The target is acyl-CoA thioester hydrolase from Flavobacterium.

Target sequence: MICKNYVVTGEDVNDYMVMEDTAYISYTMRLLYHFLFDNGFSKEKLNYMHLGLQEGNHELIFHRKLMFTEHFFVRIKYCNIEDKINIKSYFFNSKNQCCAEVIKELEWFDSLNKKIIPAPRKIKKHFNSNSLKLNA

Starting binder: MESIVEKQVKKVRKYHKERGGNPEKGARNFLINKLDNLEDDLKKLEKEIEKVLKDEELYKEYDYTKYEIERAKKLLKEV

A model of the two together, with the target as the first chain:
């Protein structure tokens, strides 16, 4: 389980100074790519292997607004399924209140053959622990 | 000393001023949503306080402990 601390910036918020939907998705994807990088799968290596992640549908569940200047941390659970993968991320404020949940569908994409593929075996073994690395 | 919301509003005003925007409109927009969050927090705290006050198992444990104390004190007078 990945747990990373952030601060809500002006780039994250709408006109009401509240974290916008796209920011939640962006943080979720950023952390996934950080996890891949930490396990030896940089974006450069993935490009060399002709592998990408194609973003599918997402769902956002809001419990509490994250406001400009607030500190928050994100926890990610990765669920690897043959044809599609789901990432569930949880956004917590400094009081450990769950503010939002993101469910993001992803598919591995073979850019050479231009088709959706199941998770490559070399990468899949890093996700078999049911959680990304760190406890919060 | 300044409260958390007062410190936040100062940062909101500075952010909008630096970007050529309207600091007071930015502060108003922020405060509306901040108050919404705080009022929700208060409602959740009120429910948790009510839940503790209505916890029958905790009340039963309190009463039983009080009974055992009285029985122990009675025995202590006899020895």
């Amino acid at each position: 389980m990945i747990c990373k601390n952030y601060v809500v910036t002006g780039e994250d918020v709408n006109d009401y100074m509240v974290m916008e939907d796209t920011a939640y998705i962006s943080y979720t994807m950023r952390l996934l790519y950080h996890f891949l990088f930490d396990n030896g799968f940089s974006k450069e290596k993935l490009n060399y292997m002709h592998l990408g992640l194609q973003e599918g549908n997402h769902e956002l569940i809001f419990h509490r607004k994250l406001m400009f200047t607030e500190h928050f941390f994100v926890r990610i659970k990765y669920c690897n399924i043959e044809d599609k993968i789901n990432i569930k991320s949880y956004f917590f404020n400094s009081k450990n209140q769950c503010c939002a949940e993101v469910i993001k569908e992803l598919e591995w994409f073979d850019s050479l053959n231009k088709k959706i593929i199941p998770a490559p075996r070399k990468i899949k073994k890093h996700f078999n622990s049911n959680s990304l690395k760190l406890n919060a | 000393m300044e409260s958390i919301v007062e410190k936040q509003v100062k940062k909101v005003r500075k952010y909008h001023k630096e970007r050529g925007g309207n600091p007071e409109k930015g502060a108003r927009n922020f405060l509306i949503n901040k108050l919404d969050n705080l009022e929700d927090d208060l409602k959740k705290l009120e429910k948790e306080i009510e839940k503790v006050l209505k916890d029958e198992e905790l009340y039963k444990e309190y009463d039983y402990t009080k009974y055992e104390i009285e029985r122990a004190k009675k025995l202590l007078k006899e020895v």

All structures and binding outcomes here are computed predictions, and none comes from an experiment.

## Mutant 1

The starting binder is the first template, the design each mutant is built on and compared with. Its Asn29 hydrogen-bonds to the backbone of target Asp15 and rests on Tyr16, while its Asp41 makes a salt bridge with target Arg64 and a hydrogen bond with Gln97. What do N29L and D41G do?

Result: The pair is computed to be unfavorable, and the template stays. The model cannot place this mutant reliably, but losing polar groups at both positions is a plausible cause.

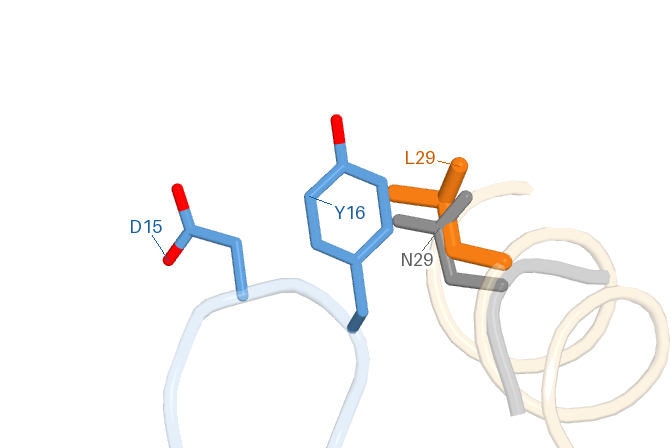
N29L beside target Asp15 and Tyr16, with the old side chain gray, the new one orange and target residues blue. Here and below, any dashes link polar atoms that lie close in one sampled model; the text counts only contacts that most of the models share.

## Mutant 2

Binder Val12, on helix 1, lies against target Met17 and Phe68. Binder Asn37, on helix 2, contacts target Arg64 and makes backbone-mediated hydrogen bonds with it and Lys65. How do V12W and N37W fare?

Result: They are predicted to destabilize the complex and are dropped. The new contacts are uncertain; tryptophan may be too bulky at either site.

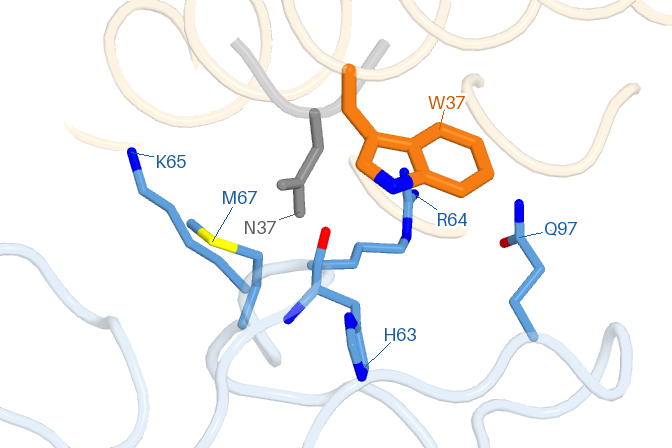
N37W laid onto the template's pose, near target Arg64, Lys65 and Met67.

## Mutant 3

V12D puts a charge where the binder meets target Met17 and Phe68, and D36S replaces the salt-bridge partner of target Lys65. What follows?

Result: This mutant is less likely to bind, by the model, and is set aside. No dependable structure emerges, though burying a carboxylate or losing the salt bridge could each be costly.

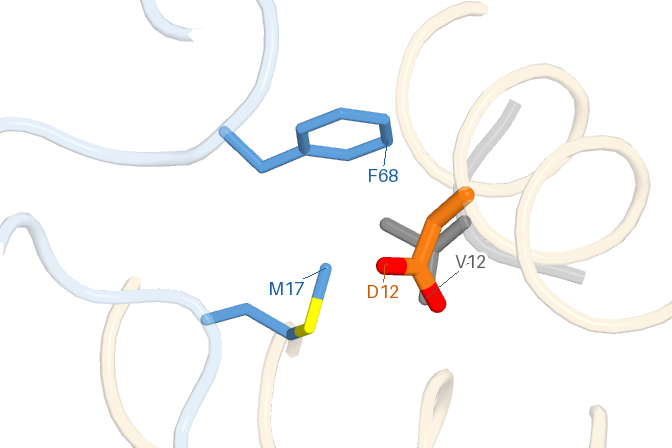
V12D beside target Met17 and Phe68.

## Mutant 4

Binder Gln8 grazes target Phe68, Thr69 and Glu70; binder Tyr15 covers Gly10, Met17 and Phe68; binder Asn37 bonds to Arg64 and Lys65. What comes of Q8T, Y15L and N37E?

Result: The trio is computed to be unfavorable and is discarded. With the binding geometry unresolved, no single swap can be blamed.

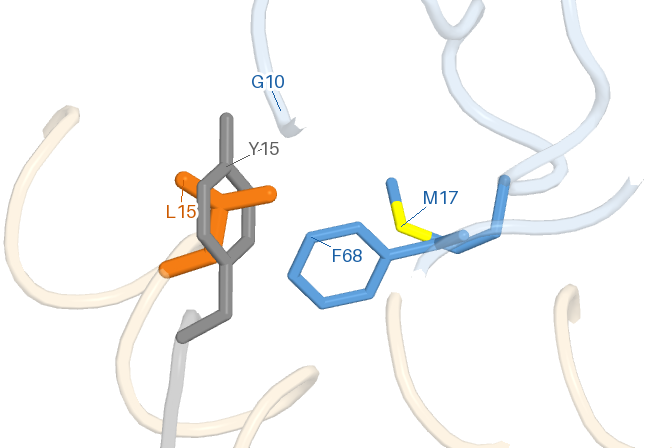
Y15L beside target Gly10, Met17 and Phe68.

## Mutant 5

Binder Lys11 leans on target Thr69, binder Val12 on Met17 and Phe68, and binder Lys34 forms a salt bridge with Glu70. How do K11A, V12T and K34A affect the complex?

Result: They are predicted to stabilize it, and this mutant becomes the template. Thr12 still packs against target Met17, while Ala11 only brushes Phe68 and Thr69, and Ala34 Met67. Binder Asn37 loses its backbone hydrogen bond to Arg64. These thinner contacts do not explain the gain.

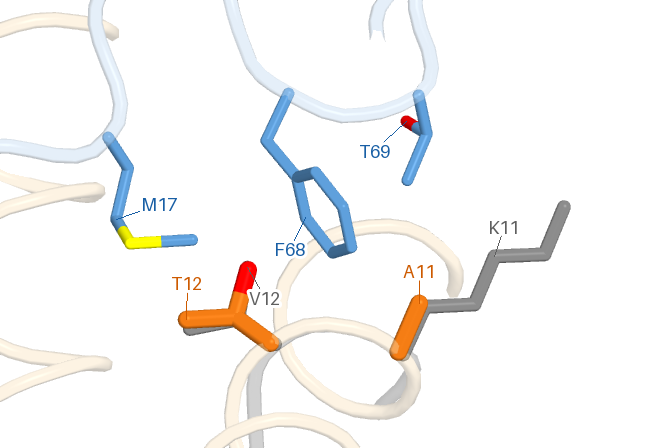
V12T and K11A near target Met17, Phe68 and Thr69.

## Mutant 6

Binder Tyr15 and Phe30 now share target Met17 and Phe68, with the tyrosine also reaching Gly10 and the phenylalanine Met67. What happens with Y15N and F30M?

Result: Binding is less likely, by the model, so the template stands. The mutant's placement is uncertain, but this nonpolar patch may need one or both rings.

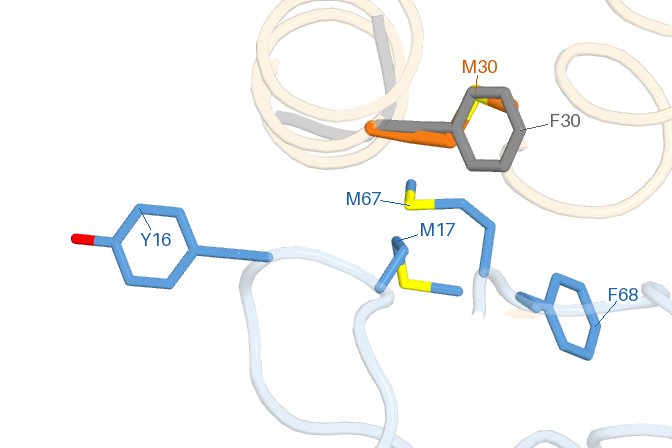
F30M among target Tyr16, Met17, Met67 and Phe68.

## Mutant 7

Binder Asn29 bonds to the target's Asp15 backbone and touches Tyr16, while binder Ala34 hardly reaches Met67. What is the effect of N29D and A34I?

Result: The swaps are computed to be unfavorable and are not kept. Ile34 packs against target Met67, and binder Asn37 regains its bond to Arg64. Asp29 stays on Tyr16 but loses the Asp15 bond. That loss may outweigh the gains: unlike asparagine, a charged aspartate side chain cannot donate a hydrogen bond to a backbone carbonyl.

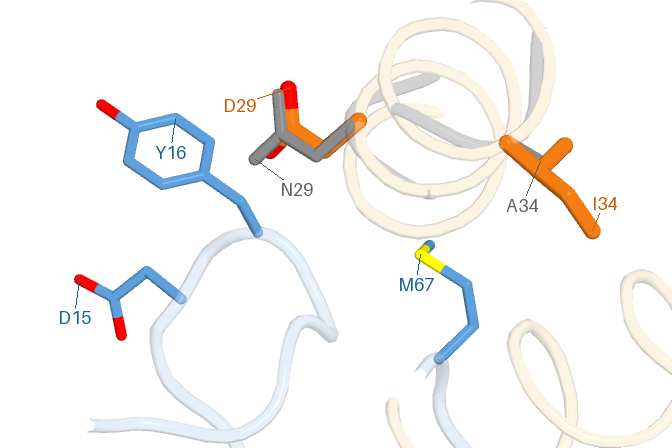
N29D and A34I with target Asp15, Tyr16 and Met67.

## Mutant 8

Binder Thr12 touches target Met17, binder Phe30 sits among Met17, Met67 and Phe68, and binder Asn37 lies along Arg64 and Lys65. How do T12I, F30W and N37R fare?

Result: They are predicted to destabilize the complex and are dropped. Without a reliable pose, crowding by larger side chains and repulsion between Arg37 and the target's positive residues remain conjectures.

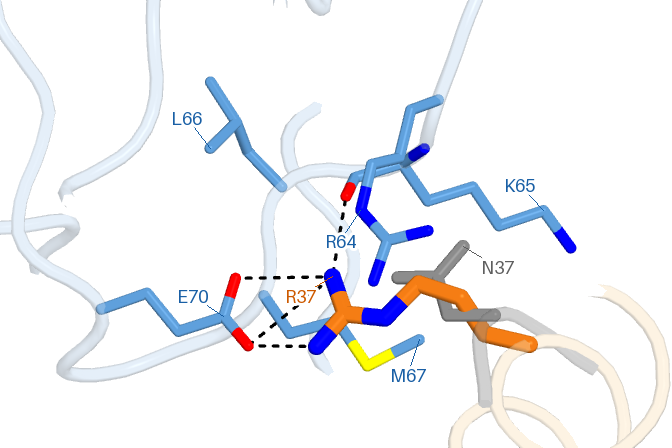
N37R near target Arg64, Lys65 and Glu70.

## Mutant 9

Binder Tyr15 covers target Gly10, Met17 and Phe68, while binder Gly26, on helix 2, just skims Met17. What do Y15L and G26I do?

Result: The pair is computed to be unfavorable, leaving the template unchanged. The fit is unclear; leucine may cover less than the ring does, or isoleucine may lack room.

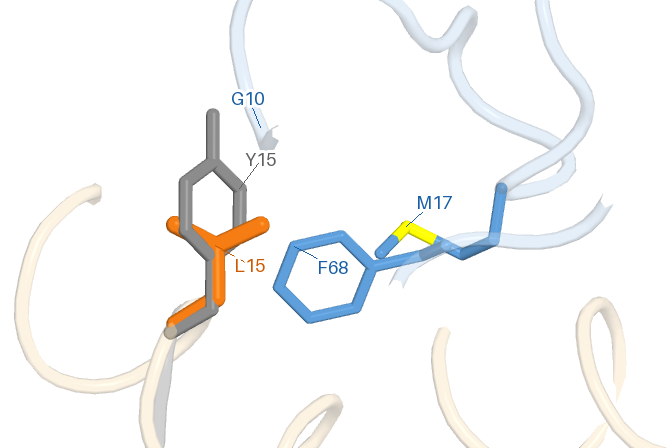
Y15L with target Gly10, Met17 and Phe68.

## Mutant 10

Y15L replaces that same ring, now alongside N37D, which changes the amide bonded to the backbone of target Lys65. What is the outcome?

Result: This mutant is far less likely to bind, by the model, and is discarded. Its contacts cannot be assigned. Aspartate matches asparagine in size, so any harm at position 37 probably reflects charge or a lost hydrogen-bond donor.

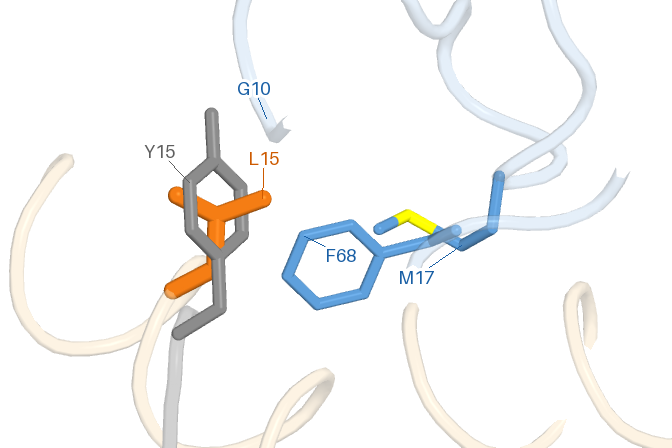
Y15L next to target Gly10, Met17 and Phe68.

## Mutant 11

Binder Phe30 faces target Met17, Met67 and Phe68, and binder Asn37 faces Arg64 and Lys65. What follows from F30W and N37W?

Result: They are predicted to destabilize the complex greatly, and the template stays. The model settles on no clear arrangement, perhaps because one or both indole rings are hard to accommodate.

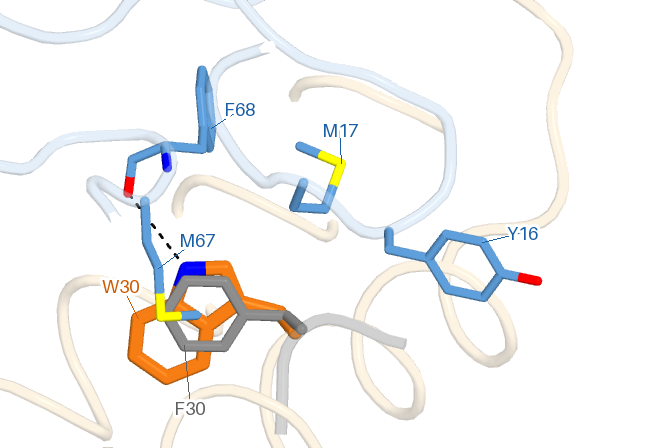
F30W among target Tyr16, Met17, Met67 and Phe68.

## Mutant 12

Binder Asn37 bonds to the target's Lys65 backbone, and binder Asp41 pairs with Arg64. N37A shortens one side chain and D41E lengthens the other. How does the mutant compare?

Result: It is computed to be strongly unfavorable and is set aside. No trustworthy pose is available, but alanine cannot make a side-chain hydrogen bond, and glutamate may misplace the charge.

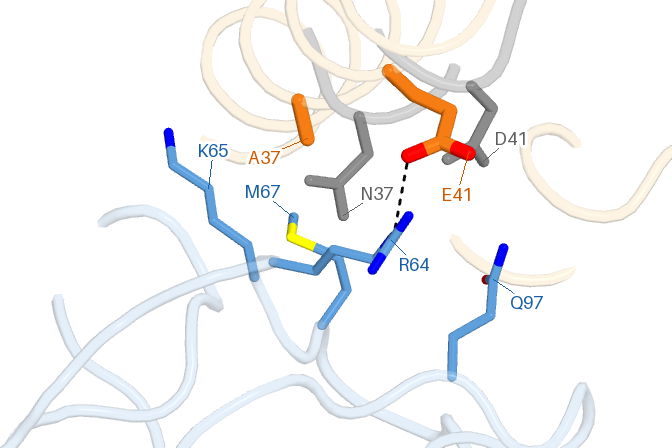
N37A and D41E near target Arg64, Lys65 and Gln97.

## Mutant 13

Binder His16, on helix 1, rests against target Met17, while binder Val52 sits in a loop with no lasting target contact. What do H16V and V52D do?

Result: The mutant is far more likely to bind, by the model, and becomes the template. Val16 only grazes Met17, Asp52 gains no steady partner, and binder Asn33 loses a hydrogen bond to target Lys65. The contacts do not account for the gain; either swap might act through the binder's own fold.

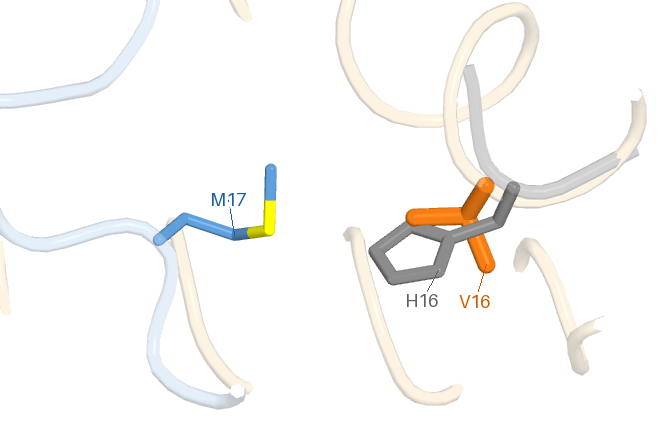
H16V beside target Met17.

## Mutant 14

Binder Asn29 and Asn37 still bond to the target backbone, at Asp15 and Lys65 respectively. What comes of N29W and N37Y?

Result: The pair is computed to be strongly unfavorable and is dropped. Trp29 rests on target Tyr16, while Tyr37 touches Arg64 and hydrogen-bonds to Glu70 and Asn93. Elsewhere, binder Gln8 bonds to Thr69, binder Thr12 reaches Phe68, and binder Asn33 trades packing on Lys65 for a hydrogen bond. Both original backbone bonds vanish, which suggests that they matter more than the added contacts.

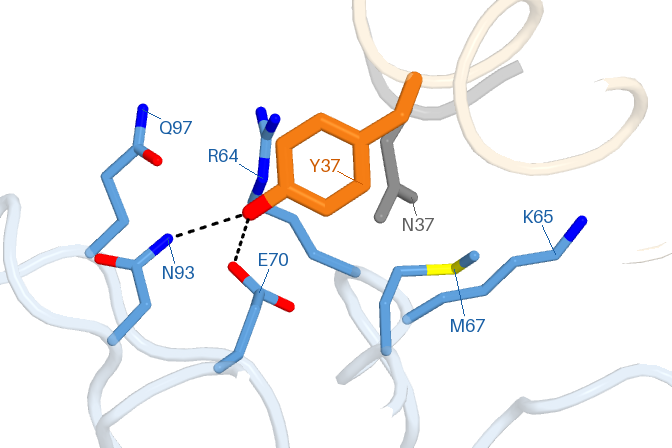
N37Y near target Arg64, Lys65, Glu70 and Asn93.

## Mutant 15

Binder Lys43 and Glu50, on helix 2, and Arg71, on helix 3, have no regular target partner. How do K43R, E50K and R71S fare?

Result: They are computed to be about neutral, and the template stays. The new residues also remain off the interface, which probably explains the tolerance.

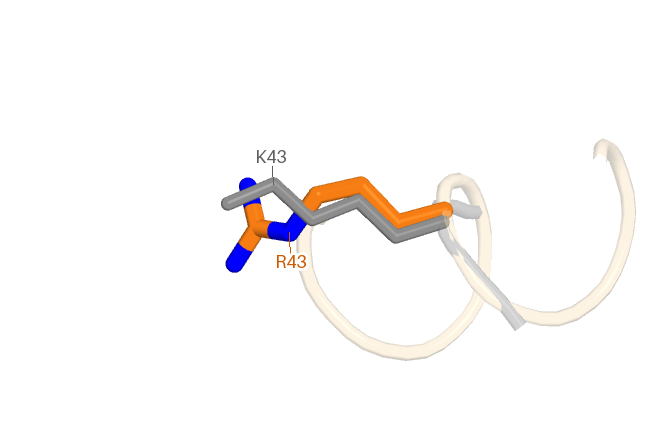
K43R, with no target residue close enough to draw.

## Mutant 16

Binder Asn33 bonds to the backbone of target Tyr16 and nestles against Val18, Lys65 and Met67. Binder Asp41 engages Arg64 and Gln97. What happens when N33Q and D41E each add a methylene group?

Result: They are predicted to destabilize the complex greatly and are discarded. Gln33 touches target Tyr16, Val18 and Met67 without the backbone bond, and Glu41 keeps the Gln97 bond without the Arg64 salt bridge. Since the functional groups are unchanged, length seems critical at one or both sites.

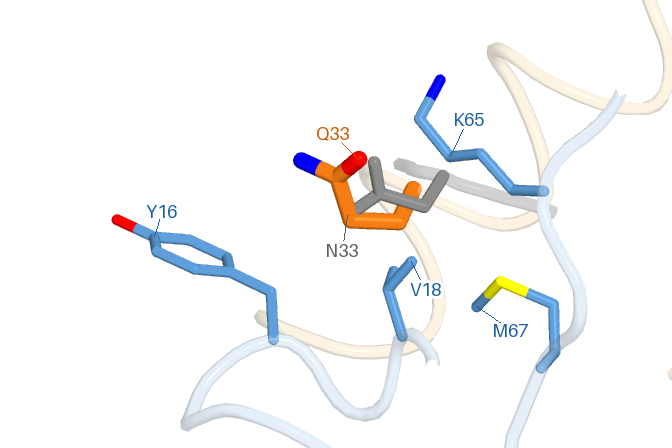
N33Q among target Tyr16, Val18, Lys65 and Met67.

## Mutant 17

Binder Asn22 in a loop, Glu50 on helix 2 and Lys73 on helix 3 make no persistent target contact. What is the effect of N22D, E50K and K73R?

Result: Binding is about as likely as before, by the model, and the swaps are not kept. None engages the target, so the altered charges presumably matter little.

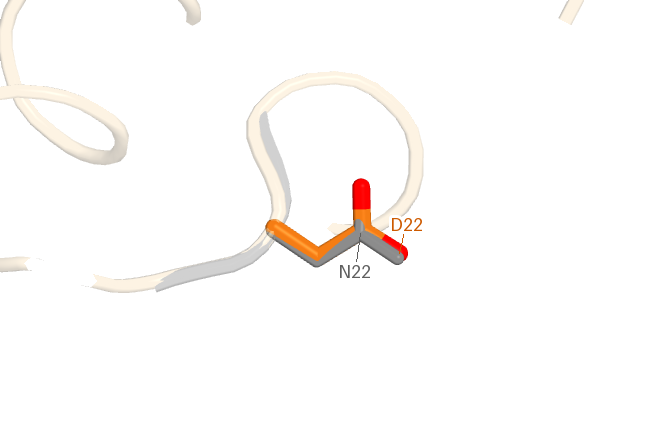
N22D, with no target residue nearby.

## Mutant 18

Binder Arg13, Leu42 and Tyr59, on helices 1, 2 and 3 respectively, lack steady contact with the target. What do R13K, L42A and Y59Q do?

Result: Predicted stability is essentially unchanged, and the template stands. The likely reason is that the replacements also lie outside the interface.

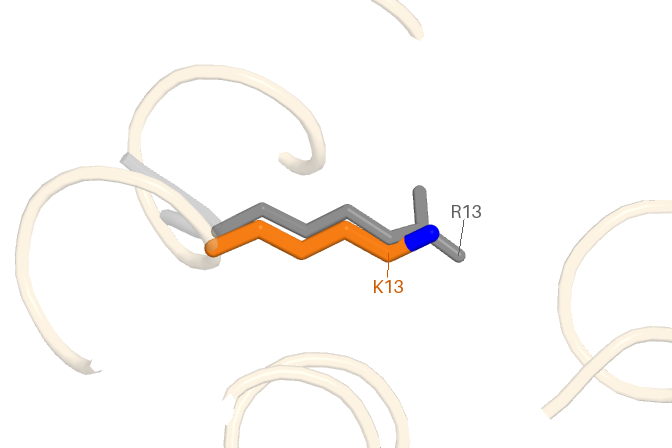
R13K, with no target residue in view.

## What the target wants

The best design is mutant 13, which carries K11A, V12T, H16V, K34A and V52D. By the model, it is far more likely to bind than the starting binder, and its interface is confidently predicted.

Final binder: MESIVEKQVKATRKYVKERGGNPEKGARNFLINALDNLEDDLKKLEKEIEKDLKDEELYKEYDYTKYEIERAKKLLKEV

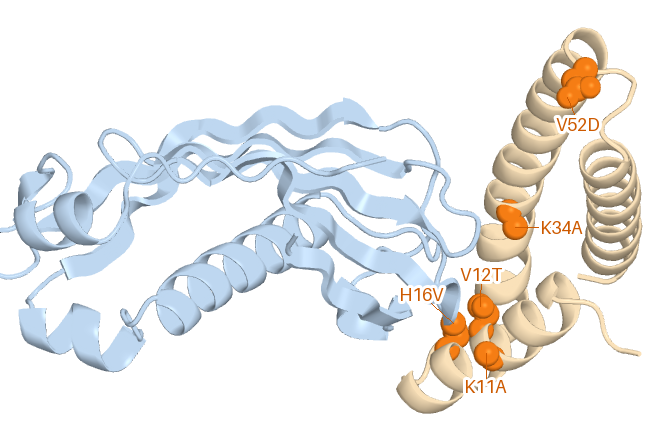
The final complex, with the target pale blue, the binder pale orange and side chains that differ from the start as orange spheres.

The predictions favor a nonpolar cover for target Met17, Met67 and Phe68, supplied by the rings of binder Tyr15 and Phe30 and assisted by a compact, uncharged Thr12. Along helix 2 they favor short amides: binder Asn29, Asn33 and Asn37 hydrogen-bond to the target backbone at Asp15, Tyr16 and Lys65. Short acids complete the interface, with binder Asp36 pairing with target Lys65, and binder Asp41 with Arg64 and Gln97.

Every mutant combines swaps, so preferences at single positions are inferences. Even so, the predictions argue against replacing the two rings, exchanging the asparagines for bulky or charged residues, and removing or lengthening the polar side chains that grip the target. They tolerate several swaps away from the interface, and they favor the combinations that trim binder Lys11, Lys34 and His16. Preserving well-placed backbone bonds appears to count for more here than adding contacts.